# Shaping a minibinder against a Prevotella RelE/ParE toxin

The target is a type II toxin-antitoxin system RelE/ParE family toxin from Prevotella.

Target sequence: MARLIEFSRRSTGQLQKILTFYDERNGSDNYSRHFLKCLLEDVHRIAQTPTASSPSTRSDVRFFYLMGFTIIFRYNSKRVIVLSIRSSARKPLKIYQIK

Starting binder sequence: SKAEQAVRLFELALDIFEELGLDSQKYPLEQFEKYAKDRLIENARRNGTPDEKLEKRYRELEKRARKVMSQ

This is the structural model for those sequences.
């Protein structure tokens, strides 16, 4: 039972900025295309495969790394919602989630 | 502009959906389409006139998206 995939308005805006940054820096869309493809594939895999999270009906916030970015998402039994896409900077975002 | 960026995101997502045959029922293609439309409306309001070239490109993408979603 695969979950539906959503991007918040905030994460969609962040994604637009990232793709524009790559296109302007590289003078082509090859890298931005690769980034978006990998992102959609990763989120699709997460939506199909339950993580080792609480089976409760409440949403949970998780993250993963992709190409120097941290992708923050929440999920429940029906949906995976990408909340934010941020530069990873150098810190593992896991430390903030574990607190 | 934000409208150009949003139409670009929609176009790129659509290219990927077509390339990989992704399930449009489970992916946010419609969401990127709606986001681009909203940005075009906002851009036209802010500038007092629509960007006709960008709107034409959006309508072409919308037509492609309907074809993908009907598969």

Every structure and outcome here is a computational prediction, and none has been tested at the bench.

## The binder's aromatic side chains

The first trial makes two mutations in the binder's second helix, Phe32→Gln and Asp38→Ser. Phe32 rests against the target's Phe7, Thr12 and Leu15, while Asp38 only grazes its Arg9. As modeled, the pair appears to impair binding severely, so the starting design remains the current lead. Gln32 keeps just a faint contact with target Thr12, and Ser38 has no lasting partner. A polar amide probably covers this largely nonpolar patch poorly, though the two mutations are not tested separately.

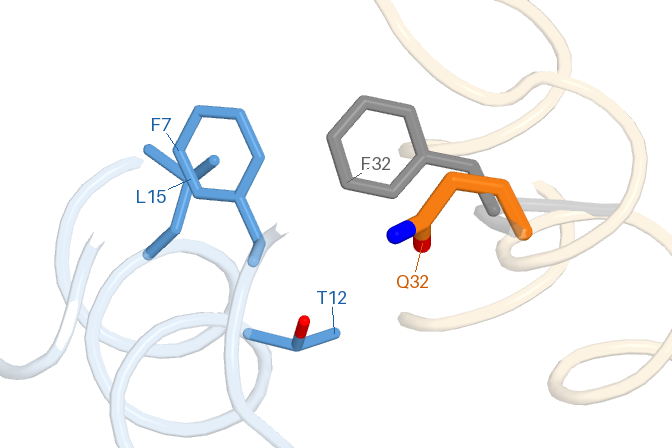
Phe32→Gln, with the old side chain in gray, the new one in orange, and target Phe7, Thr12 and Leu15 in blue. Each close-up shows one of several predicted models, with close polar atoms joined by dashes; the text follows the consensus of the predictions, so the two can differ.

Phe17→Tyr adds a hydroxyl to a first-helix ring that has no consistent contact with the target. Should the binder carry it, affinity is predicted to rise, and this design becomes the current lead. Tyr17 lies against target Leu40 and His44 and hydrogen-bonds to the histidine, while binder Gln25 gains hydrogen bonds to the target backbone at Arg3 and Ile5. The hydroxyl plausibly holds the ring where it can pack.

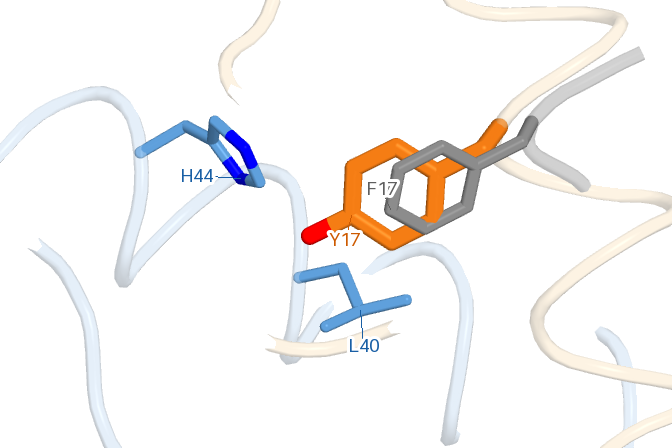
Phe17→Tyr beside target Leu40 and His44.

## Along the binder's first helix

Ala6→Lys lengthens a residue whose backbone hydrogen-bonds to target Gln16. Per the model, this probably lowers affinity, and alanine stays. Lys6 still bonds to Gln16, but binder Gln5 stops packing there, and contacts with target Leu4 and Ile5 are lost. The long side chain may disturb how the helix seats.

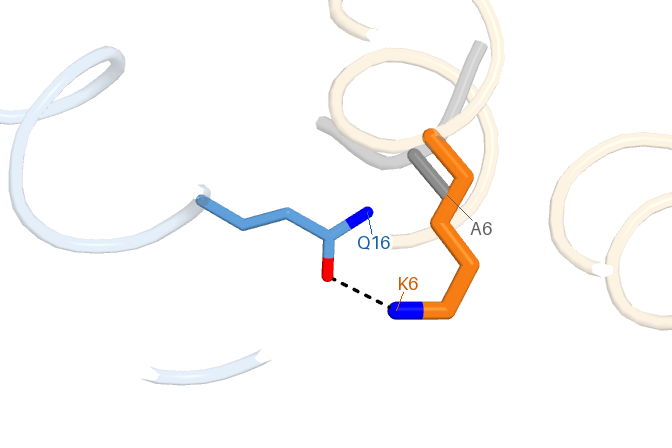
Ala6→Lys beside target Gln16.

Arg8→Glu reverses the charge of a residue that forms salt bridges with target Asp23 and Asp29. Given this mutation, the model expects diminished binding, so it is dropped. Both bridges disappear, and Glu8 places its negative charge near Asp23. Trading attraction for repulsion is the likely cost.

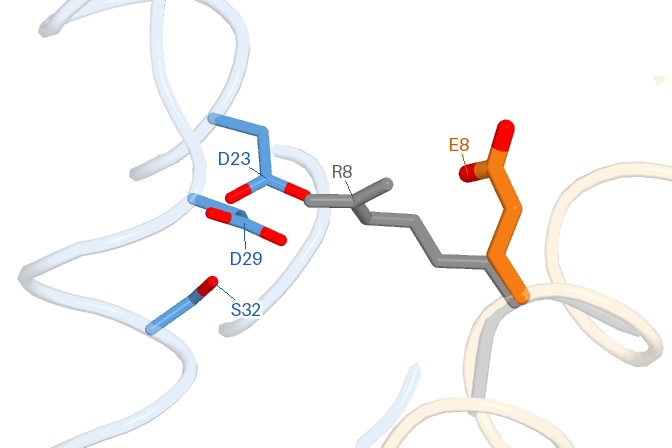
Arg8→Glu with target Asp23, Asp29 and Ser32.

Arg8→Lys keeps a positive charge facing those aspartates, and comes with Arg39→Ala, which removes a second-helix charge near target Arg9. With both present, predicted binding appears about the same, and the current lead stands. Lys8 bridges to target Asp29 alone and approaches the like-charged target Arg33, while Ala39 makes no steady contact. Lysine may be an adequate substitute, or relief of repulsion at position 39 may offset a loss.

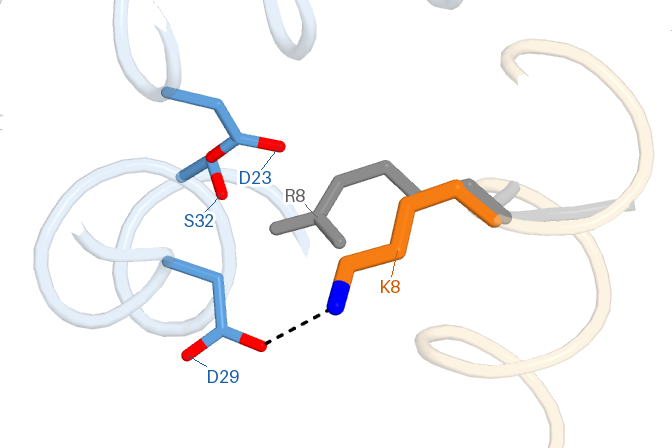
Arg8→Lys with target Asp23, Asp29 and Ser32.

Leu9→Ala trims a side chain nestled among target Leu15, Gln16, Leu19 and Leu36. Once it is made, the computed interaction is undermined, and leucine is retained. Ala9 reaches only Gln16, and binder Phe32 also loses touch with target Phe7. A methyl group seems too short to fill the space between the target's leucines.

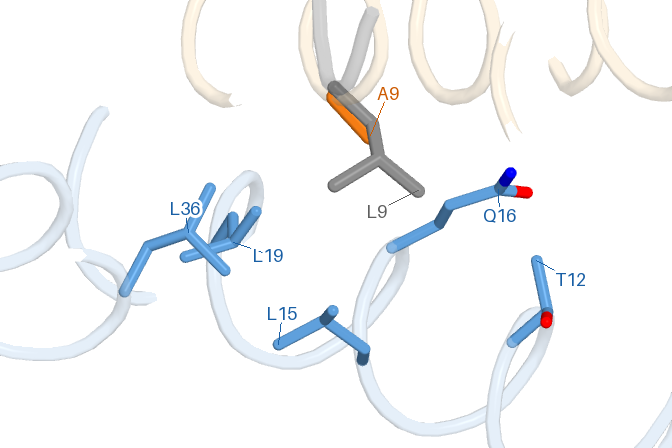
Leu9→Ala among target Thr12, Leu15, Gln16, Leu19 and Leu36.

The next trial pairs Ile16→Ala with Ser24→Asp in the binder's loop. Ile16 sits on target Leu36, Lys37 and Leu40, and Ser24 brushes target His44. The modeled pair appears to leave binding essentially unaffected and is not adopted. Both new residues touch the target only lightly, and binder Tyr17 loses His44, but binder Leu22 now meets Leu40. Such rearrangement may compensate for the missing isoleucine.

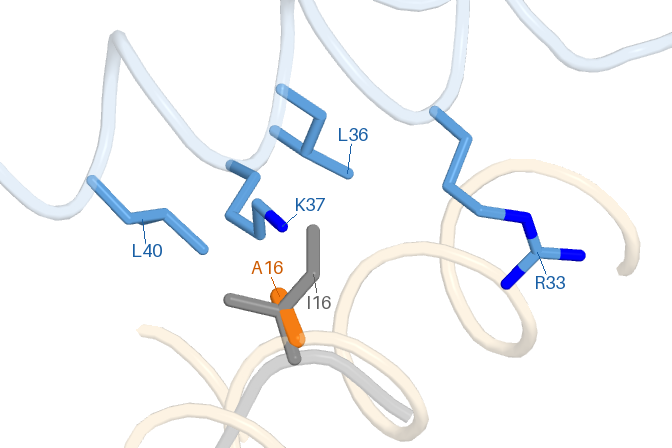
Ile16→Ala with target Arg33, Leu36, Lys37 and Leu40.

## The binder's loop and its flanking helices

Leu22→Phe alters a loop residue with no stable target contact in the current lead, and Tyr27→Glu replaces a second-helix ring lying on target Leu4 and Glu6. Should the binder carry both, its affinity is expected to rise, and both enter the current lead. Phe22 spreads across target Leu40, Glu41 and His44, while Glu27 keeps the Leu4 contact. Binder Gln25 gains a hydrogen bond to target Gln48 and loses the one to Ile5. The longer reach of phenylalanine is an appealing explanation, but the gain belongs to the pair.

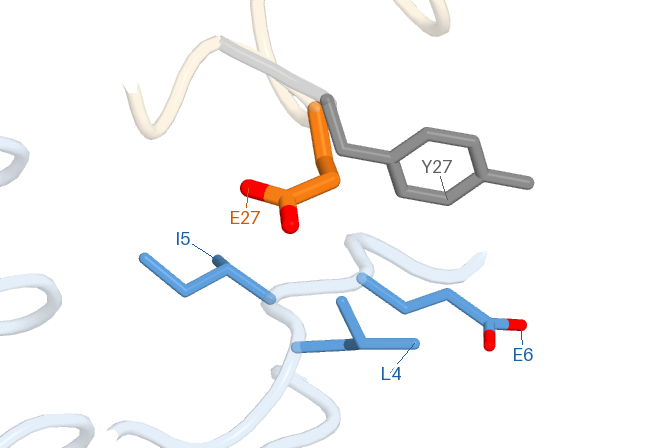
Tyr27→Glu beside target Leu4, Ile5 and Glu6.

Arg8→Phe and Phe32→Tyr come next. In the current lead, Arg8 only skims target Asp23, and Phe32 still covers target Phe7, Thr12 and Leu15. Per the model, the pair probably lowers affinity sharply, and it is discarded. The binder cannot be placed reliably on the target, so there are no new contacts to interpret. A hydroxyl buried in a nonpolar patch could be responsible, as could a hydrophobic ring facing acidic residues.

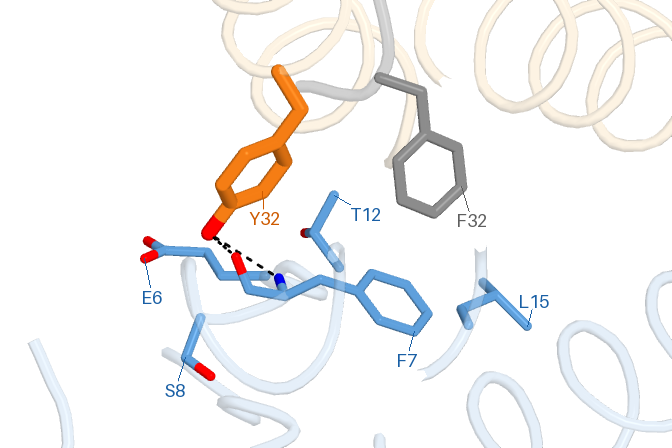
Phe32→Tyr with target Glu6, Phe7, Ser8, Thr12 and Leu15.

Ala6→Leu and Asp15→Glu enlarge two first-helix residues, one bonded through its backbone to target Gln16 and the other salt-bridged to target Arg33. Given these mutations, the model expects weaker binding, and neither is kept. Glu15 preserves the bridge. Leu6 presses on Gln16 in place of the backbone bond, and binder Leu9 and Tyr35 lose their contacts with that glutamine. Crowding at position 6 is plausible, although Glu15 may contribute.

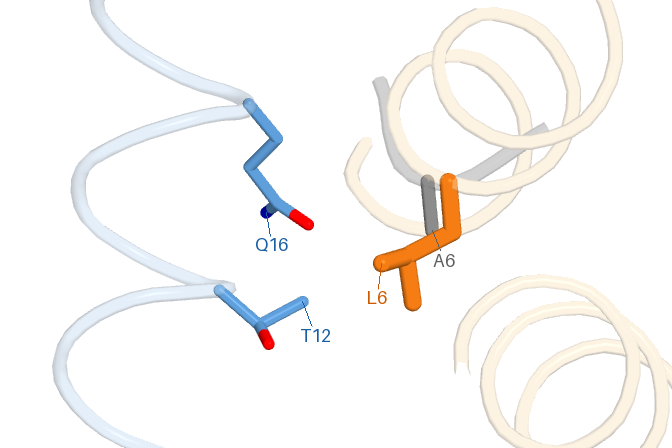
Ala6→Leu near target Thr12 and Gln16.

Ala6→Val puts a branched side chain at the same site by target Gln16, while Phe22→Leu removes the ring spanning target Leu40, Glu41 and His44. In their presence, modeled binding appears diminished, leaving the current lead in place. Val6 touches Gln16 without the backbone bond, and Leu22 reaches only His44. Either could matter, but every larger residue tried at position 6 has accompanied a predicted loss, which suggests limited room.

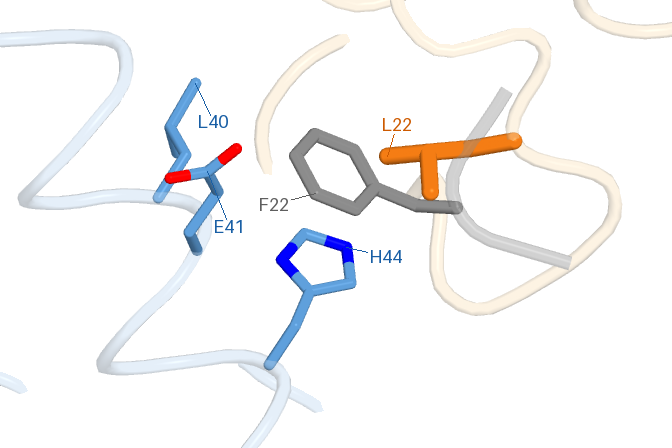
Phe22→Leu against target Leu40, Glu41 and His44.

## Around the target's Gln16 and the polar edges

Tyr35→Phe takes the hydroxyl off a second-helix ring that leans on target Thr12 and Gln16. Once this is done, the predicted interaction is roughly preserved, and the current lead is unchanged. Phe35 keeps both contacts and adds target Arg9, so the hydroxyl seems dispensable.

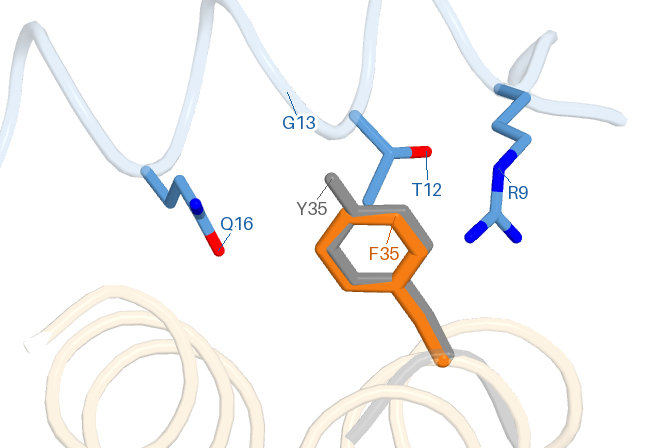
Tyr35→Phe with target Arg9, Thr12, Gly13 and Gln16.

Tyr35→Lys swaps that ring on target Thr12 and Gln16 for a flexible, positive side chain. As modeled, it appears to leave binding much the same, and it is not carried forward. Lys35 gives up the packing and sits near the like-charged target Arg9, and binder Ala6 loses its backbone bond. These contacts do not explain the tolerance; position 35 may simply contribute little.

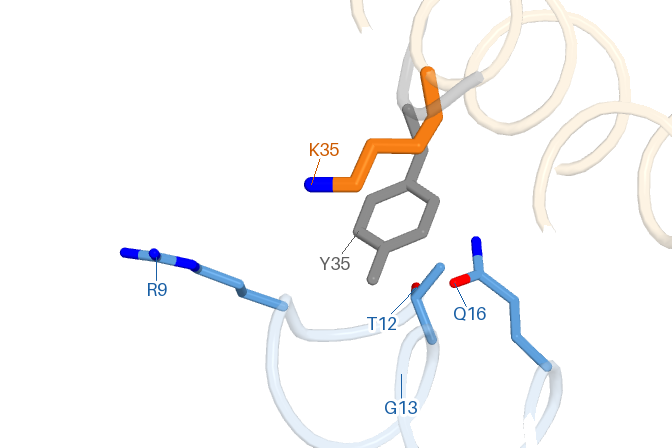
Tyr35→Lys with target Arg9, Thr12, Gly13 and Gln16.

Ile16→Tyr enlarges the residue on target Leu36, Lys37 and Leu40, and Tyr35→His shrinks the ring on target Thr12 and Gln16. Should the binder carry both, predicted affinity holds about steady, so neither is adopted here. Tyr16 covers target Lys37, Leu40 and Glu41, and His35 touches Thr12 and hydrogen-bonds to Gln16. Binder Glu19, however, loses its salt bridge to Lys37, so gains and losses may cancel.

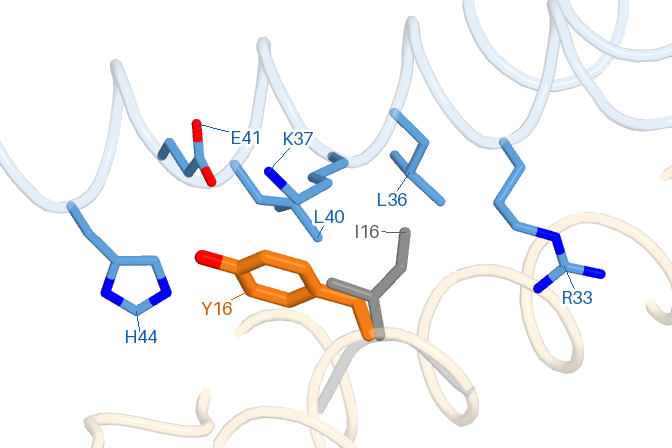
Ile16→Tyr among target Arg33, Leu36, Lys37, Leu40, Glu41 and His44.

Gln5→Lys changes a first-helix residue resting on target Gln16 and Thr20. Alongside it, Gln25→Asn shortens a loop residue that hydrogen-bonds to the target's His44, Gln48 and Arg3 backbone. Per the model, the pair probably lowers affinity, and both glutamines stay. Lys5 keeps only Thr20, and Asn25 trades its hydrogen bonds for contact with target Leu4. Asparagine, one methylene shorter, may fail to span the gap, though the lysine could share the cost.

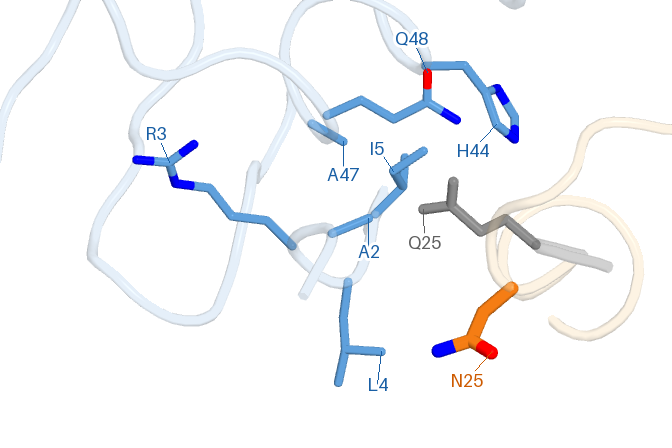
Gln25→Asn with target residues including Arg3, Leu4, His44 and Gln48.

Leu12→Tyr replaces a first-helix residue touching target Arg33, and Tyr35→His again changes the ring on target Thr12 and Gln16. Given the two, the model expects improved binding, and both join the current lead. Tyr12 lies along target Asp23, Asp29 and Arg33 and hydrogen-bonds to Asp23. Binder His35 and Gln5 bond to target Gln16, and binder Arg8 to target Thr20. Tyrosine plausibly suits this charged surface by offering both a flat face and a hydrogen-bond donor, but neither mutation is tested alone.

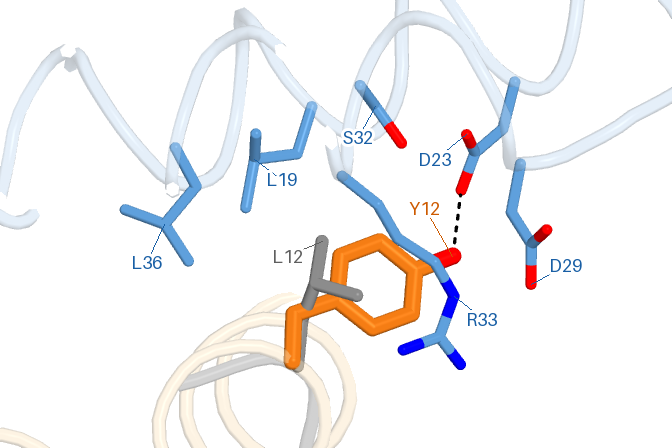
Leu12→Tyr with target residues including Asp23, Asp29 and Arg33.

## The whole interface

The best design carries Leu12→Tyr, Phe17→Tyr, Leu22→Phe, Tyr27→Glu and Tyr35→His, and is predicted to bind far better than the starting one, with a confidently modeled interface.

Final binder sequence: SKAEQAVRLFEYALDIYEELGFDSQKEPLEQFEKHAKDRLIENARRNGTPDEKLEKRYRELEKRARKVMSQ

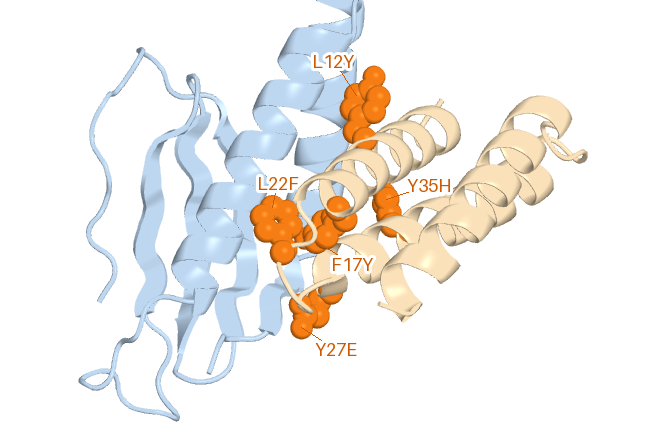
The final complex, with the target in pale blue, the binder in pale orange, and side chains that differ from the start as orange spheres.

The predictions favor a hydrophobic center, with binder Leu9 among the target's leucines and binder Phe32 against target Phe7 and Thr12. Around it they favor rings that both pack and hydrogen-bond, most clearly binder Tyr17 at target His44. The binder's Tyr12 with His35, and Phe22 with Glu27, are supported as pairs. The favored designs also keep a positive residue at binder position 8, facing the target's aspartates, and glutamines at 5 and 25, while positions 16 and 35 accept varied side chains.

The predictions argue against a negative charge at binder position 8, a truncated side chain at 9, and residues larger than alanine at 6. On the evidence of paired mutations, they also discourage polar groups at 32 and smaller side chains at 22 or 25.